Engineer: A tyrosine on a strand near the N-terminus marks the site on our target, a phage tail protein from Enterobacterales.

The target sequence is: MNIYFYSASMNQFYPTVLLDAYRANGVLPDDIKPVDDDMALEFLGVPPEGMKRVVGSNGLPTWGMAN

The starting antibody Fv is: VH: EVQLVESGGGLVQPGGSLRLSCAASGFTSLSSITNWVRQAPGKGLEWVGEILTTSEISTTHYAESVKGRFTISRDDSKNSLYLQMNSLKTEDTAVYYCARLYFELDPETGRFISKLPWGQGTTVTVSS VL: DIVMTQTPLSLSVTPGQPASISCKSSQSLLMTDGNTLLNWVLQKPGQSPQRLIYEASNRDSGVPDRFSGSGSGTDFTLKISRVEAEDVGVYYCMQTLLRATFGQGTKLEIK

Analyst: Every structure and outcome here is a computational prediction, and none comes from an assay. Numbering runs sequentially along each chain.

Engineer: Estimate whether heavy serine 31 to threonine, in CDR-H1, improves, impairs or maintains binding.

Analyst: The start has no reliable pose, so the serine's contacts are unknown. The mutation likely impairs binding. The mutant cannot be placed either, which leaves the cause open.

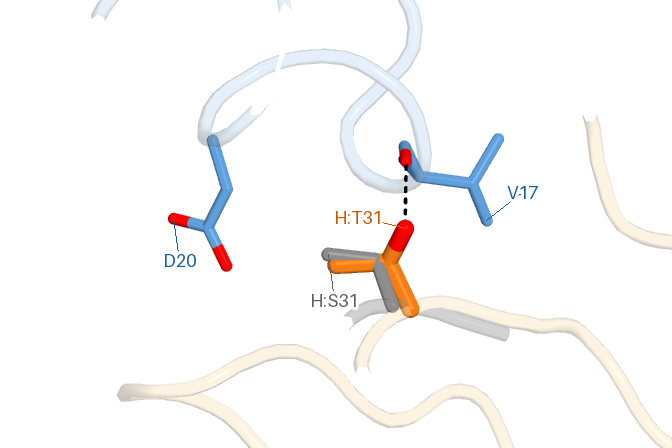
Heavy serine 31 to threonine, with the old side chain gray, the new one orange, and target Val17 and Asp20 blue. The close-ups each come from a single predicted structure, whose polar contacts are dashed; the text counts only contacts that most of the models share.

Engineer: Does heavy phenylalanine 103 to tryptophan, in CDR-H3, represent an improvement?

Analyst: No, predicted binding is neither better nor worse. The pose stays uncertain with the larger ring.

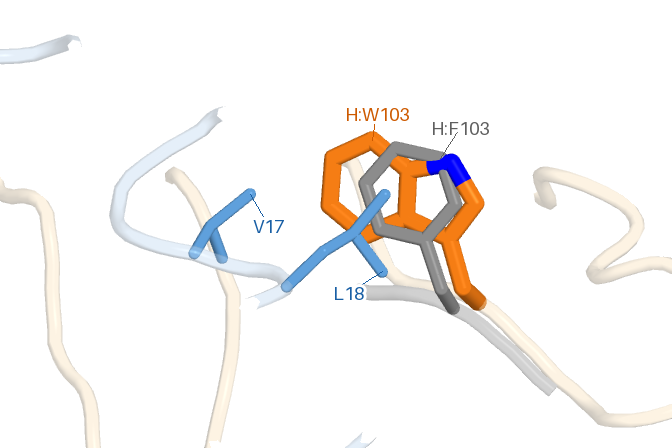
Heavy phenylalanine 103 to tryptophan, with target Val17 and Leu18.

Engineer: Is the mutant with heavy isoleucine 33 to tyrosine, in CDR-H1, predicted to be the better binder?

Analyst: No, predicted comparable, again without a dependable pose. The start remains the running best.

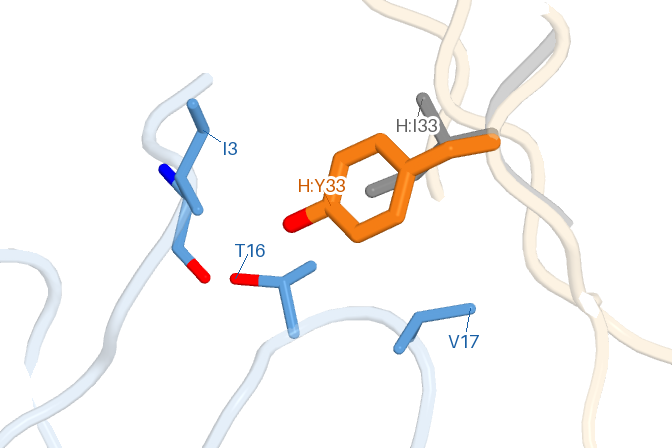
Heavy isoleucine 33 to tyrosine, with target Ile3, Thr16 and Val17.

Engineer: Estimate the effect of light methionine 31 to phenylalanine, in CDR-L1, where the old contacts are also unknown.

Analyst: It likely improves binding and becomes the running best. A credible pose appears, with the ring against target Tyr4, Phe13, Pro15 and Leu44. A rigid aromatic probably suits this ring-rich patch better than flexible methionine.

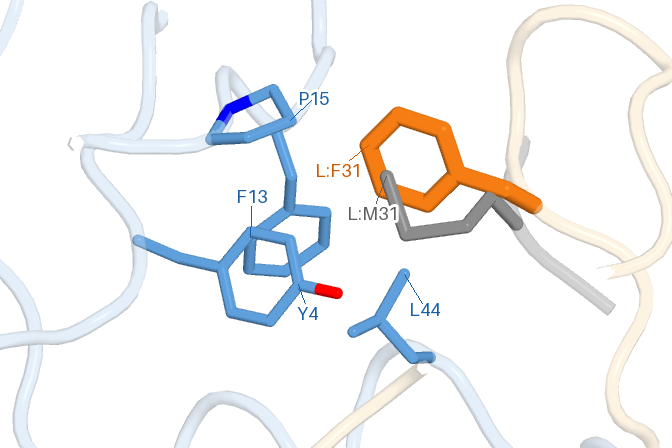
Light methionine 31 to phenylalanine, with target Tyr4, Phe13, Pro15 and Leu44.

Engineer: Next door, light Thr32 hydrogen-bonds to target Gln12. Is threonine 32 to aspartate an improvement?

Analyst: Yes, a large predicted improvement, and it is carried forward. Aspartate hydrogen-bonds to the backbone of target Phe13 and forms a salt bridge with target Arg53. That pairing plausibly anchors the loop beside the hydrophobic patch.

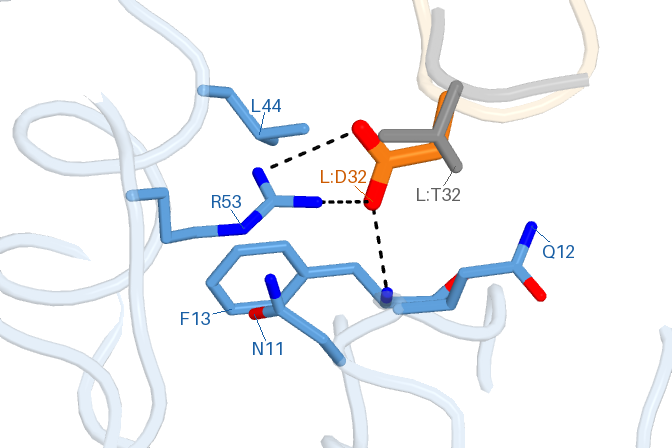
Light threonine 32 to aspartate, with target Gln12, Phe13 and Arg53.

Engineer: Light Phe31 now touches target Tyr4, Phe13, Tyr14, Pro15 and Leu44. Is phenylalanine 31 to leucine predicted to bind better?

Analyst: No, predicted far worse. Leucine reaches only target Tyr4 and Leu44, and heavy Phe112 loses target Tyr22. The smaller side chain seems unable to fill the patch.

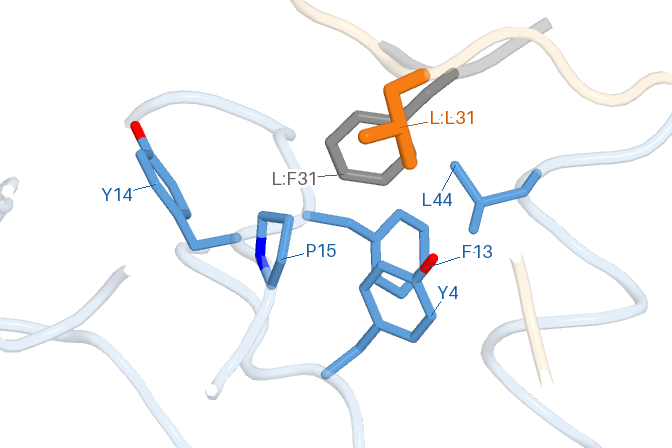
Light phenylalanine 31 to leucine, with target Tyr4, Phe13, Tyr14, Pro15 and Leu44.

Engineer: Estimate the effect of light aspartate 32 to histidine. The aspartate engages target Arg53 and the Phe13 backbone.

Analyst: It likely impairs binding severely. Histidine keeps the backbone bond, hydrogen-bonds to target Gln12 and rests against both Gln12 and Phe13, while light Leu97 gains target Leu44. But the salt bridge is gone, which suggests that the charge matters more than the added contacts.

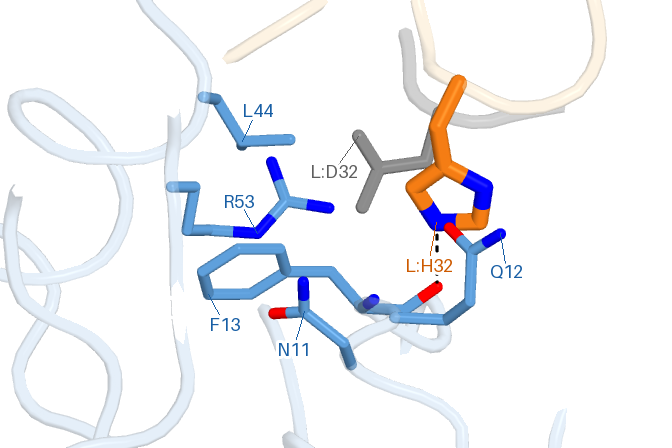
Light aspartate 32 to histidine, with target Gln12, Phe13, Leu44 and Arg53.

Engineer: In CDR-H2, heavy Thr59 lies against target Met1. Does threonine 59 to tyrosine improve binding?

Analyst: No, modelled binding is about the same, so threonine stays. Tyrosine meets target Asn2 instead, apparently an even trade on the terminal loop.

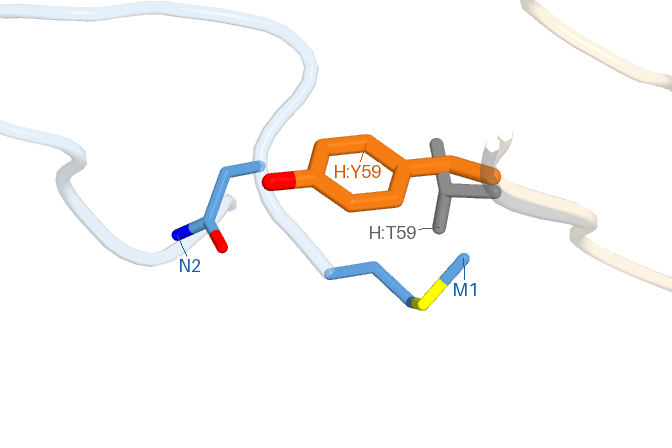
Heavy threonine 59 to tyrosine, with target Met1 and Asn2.

Engineer: In CDR-L3, the backbone of light Leu97 hydrogen-bonds to target Tyr4. Is leucine 97 to valine predicted to be better?

Analyst: No, predicted worse. The backbone bond survives, so the contacts do not explain the drop.

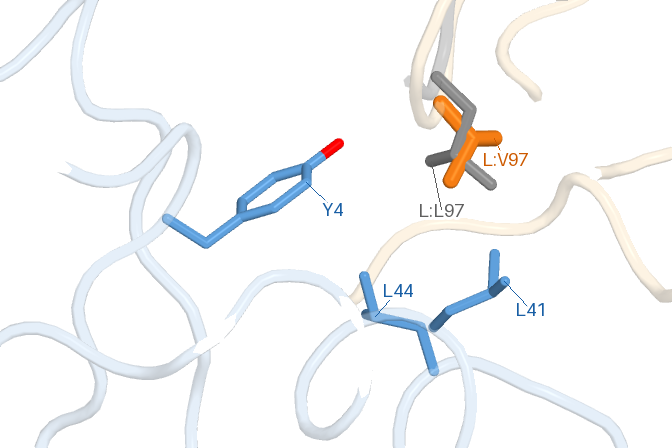
Light leucine 97 to valine, with target Tyr4, Leu41 and Leu44.

Engineer: Heavy Phe103 covers Val17 and Leu18 on a target helix. What is your estimate for phenylalanine 103 to leucine?

Analyst: It likely impairs binding greatly. Leucine holds only target Leu18, and heavy Phe112 loses target Tyr22. An aromatic ring may be needed to span this surface, which fits the neutral tryptophan result, although that mutant had no reliable pose.

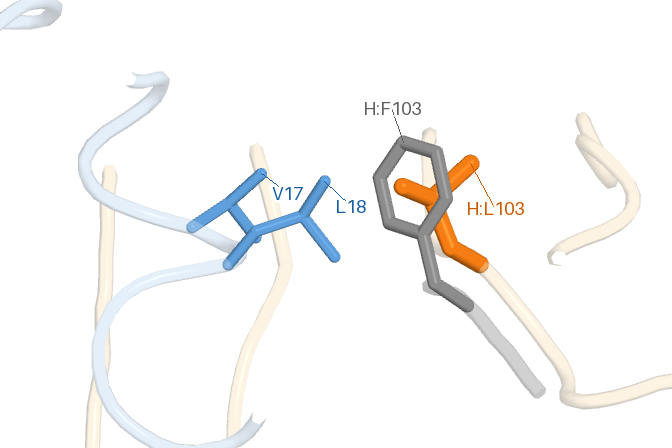
Heavy phenylalanine 103 to leucine, with target Val17 and Leu18.

Engineer: Light Leu98, in CDR-L3, contacts target Ile3, Asp37 and Leu41. Is leucine 98 to methionine an improvement?

Analyst: Yes, a predicted improvement, and the new running best. Methionine lies against target Tyr4, Asp37, Ala40 and Leu41, and light Leu97 gains target Leu44. Target Ile3 loses contact with this position and with heavy Leu52 and His61. The unbranched chain may fit better between the target's strand and helix.

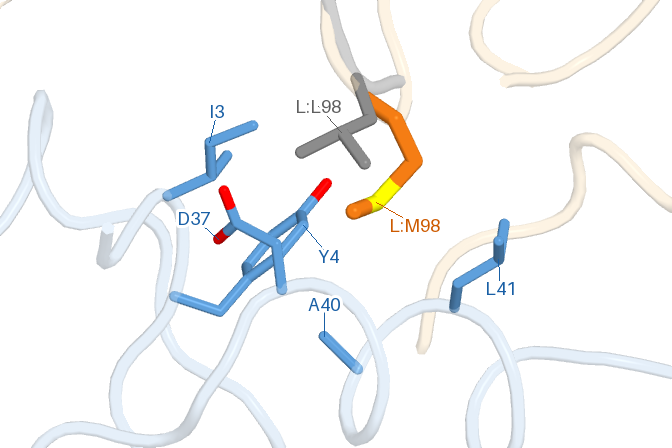
Light leucine 98 to methionine, with target Ile3, Tyr4, Asp37, Ala40 and Leu41.

Engineer: Heavy Ser55, in CDR-H2, hydrogen-bonds to target Asp20 through both backbone and side chain. Is serine 55 to tyrosine predicted to bind better?

Analyst: No, predicted far worse. Tyrosine only grazes that aspartate, and both bonds disappear. The ring is probably too bulky for the close approach that serine allows.

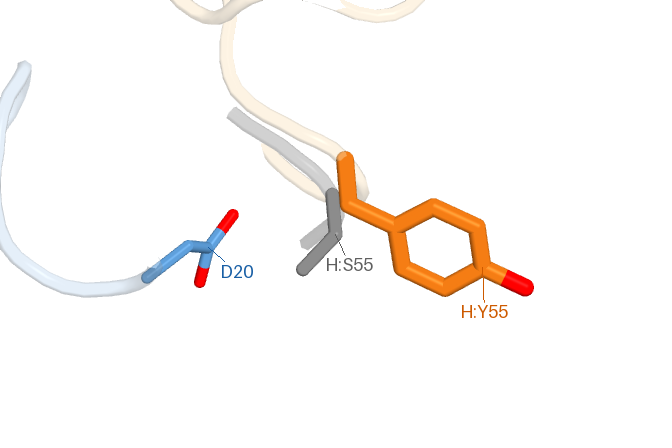
Heavy serine 55 to tyrosine, with target Asp20.

Engineer: In the same loop, heavy Leu52 touches target Thr16. Estimate the effect of leucine 52 to threonine.

Analyst: It likely maintains binding, and leucine stays. Threonine touches target Val17 instead, and light Met98 picks up target Ile3. The changes appear to balance out.

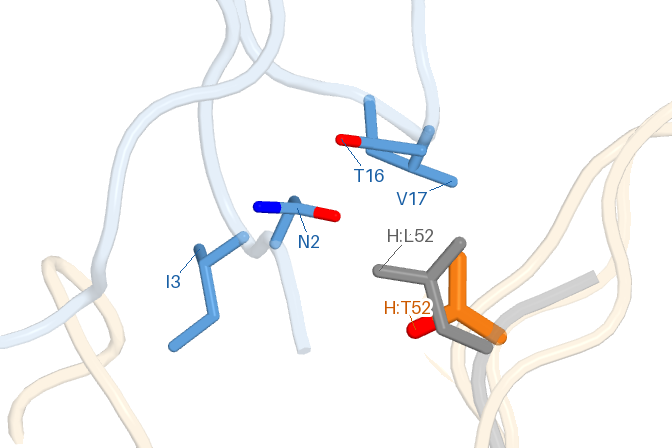
Heavy leucine 52 to threonine, with target Ile3, Thr16 and Val17.

Engineer: In the running best, heavy Ser31 sits against target Val17 and hydrogen-bonds to target Asp20. Does serine 31 to valine improve on that?

Analyst: No, a large predicted regression. Valine keeps the Val17 contact but cannot make the bond. Light Leu97 also loses target Leu44, while heavy Ile57 gains target Met1. The missing hydroxyl probably matters, but threonine has one and fared worse on the starting design, so branching may hurt too.

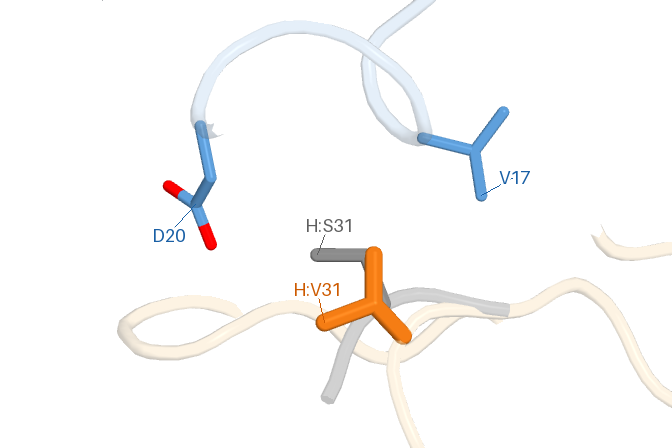
Heavy serine 31 to valine, with target Val17 and Asp20.

Engineer: Light Leu97 currently touches target Leu44, besides its backbone bond to target Tyr4. Is leucine 97 to isoleucine predicted to be better?

Analyst: No, predicted worse. The bond remains but the Leu44 contact goes, while heavy His61 regains target Ile3. Isoleucine and valine both branch next to the backbone, a shape that may sit poorly here.

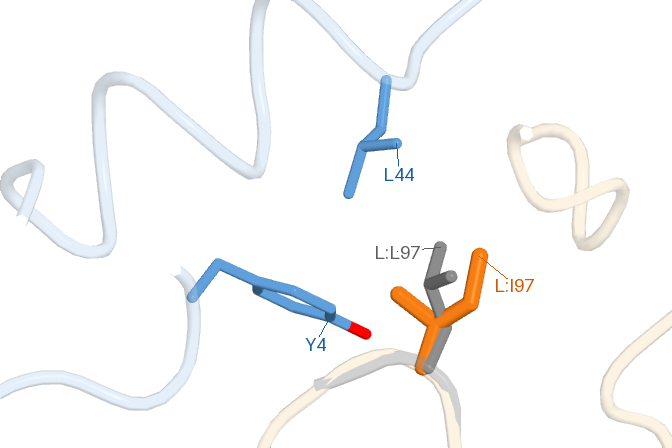
Light leucine 97 to isoleucine, with target Tyr4 and Leu44.

Engineer: Estimate heavy phenylalanine 103 to leucine now that light Met98 is in place. The ring still covers target Val17 and Leu18.

Analyst: Again it likely impairs binding greatly. Leucine keeps only target Leu18, and heavy Phe112 loses both target Leu18 and Tyr22. The repeat suggests that heavy Phe103 also supports its CDR-H3 partner.

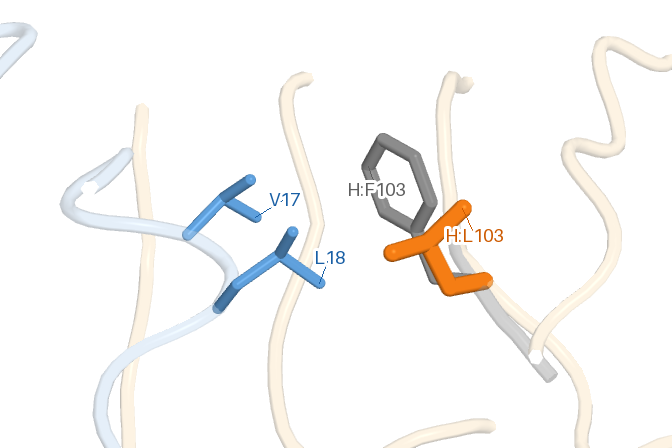
Heavy phenylalanine 103 to leucine, with target Val17 and Leu18.

Engineer: Heavy Ser32, in CDR-H1, just brushes target Val17. Is serine 32 to aspartate an improvement?

Analyst: No, a large regression in computed binding. The pose shifts, aspartate makes only glancing contact with target Leu18, and light Leu97 loses target Leu44. A charge beside these hydrophobic residues may shed water without finding a partner.

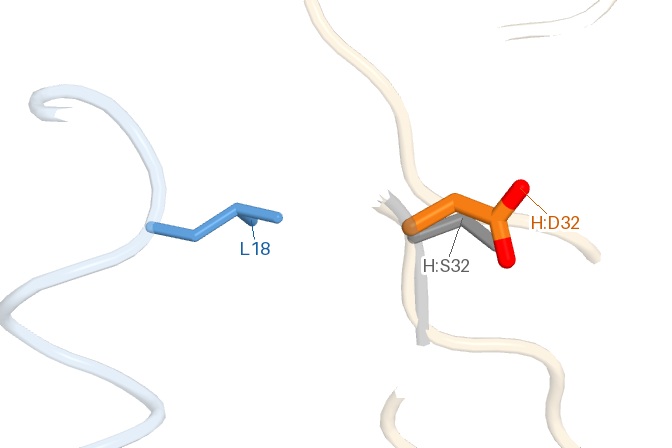
Heavy serine 32 to aspartate, with target Leu18 and the old binder laid onto the new pose.

Engineer: Light Phe31 rests on target Tyr4, Phe13, Pro15 and Leu44. Is phenylalanine 31 to tryptophan predicted to be the better binder?

Analyst: No, predicted far worse. Tryptophan retains only target Tyr4 and Pro15, and light Leu97 loses target Leu44. With methionine and leucine also behind phenylalanine, the patch seems to select for size and shape as well as hydrophobicity.

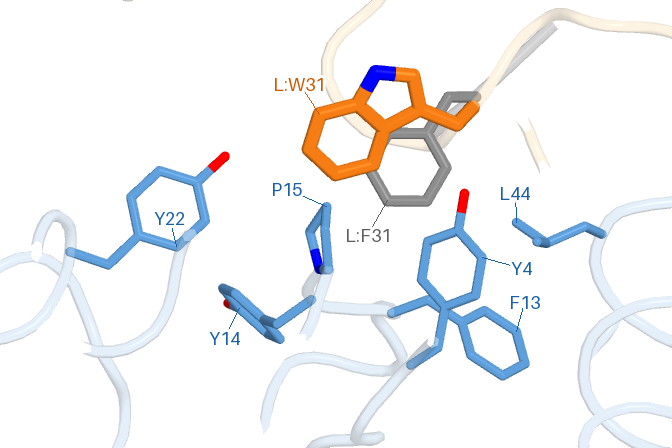
Light phenylalanine 31 to tryptophan, with target Tyr4, Phe13, Pro15 and Leu44.

Engineer: Which design is best overall?

Analyst: The one combining three light-chain mutations: methionine 31 to phenylalanine, threonine 32 to aspartate and leucine 98 to methionine. It is predicted to bind far better than the start, with a confidently modelled interface.

Its sequence is: VH: EVQLVESGGGLVQPGGSLRLSCAASGFTSLSSITNWVRQAPGKGLEWVGEILTTSEISTTHYAESVKGRFTISRDDSKNSLYLQMNSLKTEDTAVYYCARLYFELDPETGRFISKLPWGQGTTVTVSS VL: DIVMTQTPLSLSVTPGQPASISCKSSQSLLFDDGNTLLNWVLQKPGQSPQRLIYEASNRDSGVPDRFSGSGSGTDFTLKISRVEAEDVGVYYCMQTLMRATFGQGTKLEIK

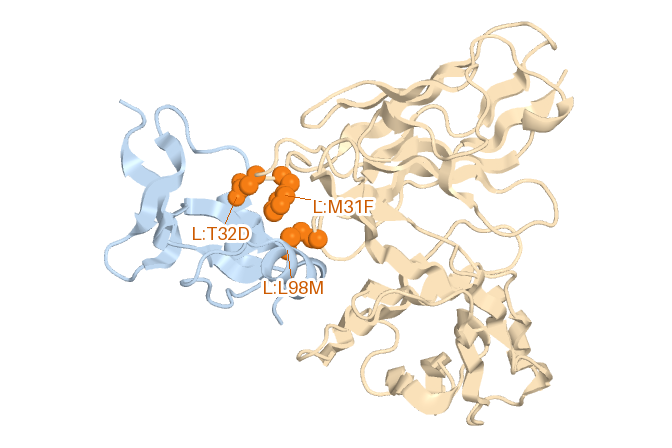
The whole final complex, with the target pale blue, the binder pale orange and the side chains that differ from the start as orange spheres.

Engineer: What does this target want from a binder?

Analyst: On the light chain, the predictions favor phenylalanine at 31 for the patch of target Tyr4, Phe13, Pro15 and Leu44, and aspartate at 32 to pair with target Arg53. They favor leucine at 97 against target Leu44, and flexible methionine at 98 between target Tyr4 and the helix bearing Ala40 and Leu41.

On the heavy chain, they favor small serines at 31 and 55 to hydrogen-bond with target Asp20, and an aromatic ring at 103 over target Val17 and Leu18. Heavy Phe112 extends that cover to target Ala21 and Tyr22, though no mutant tests it directly. Heavy 52 and 59 each tolerate the one substitution tried.

The predictions argue against resizing light Phe31, removing the charge of light Asp32, or placing beta-branched residues at light 97 or heavy 31. They also disfavor bulk at heavy 55, leucine at heavy 103 and an acid at heavy 32, beside the target's hydrophobic helix face.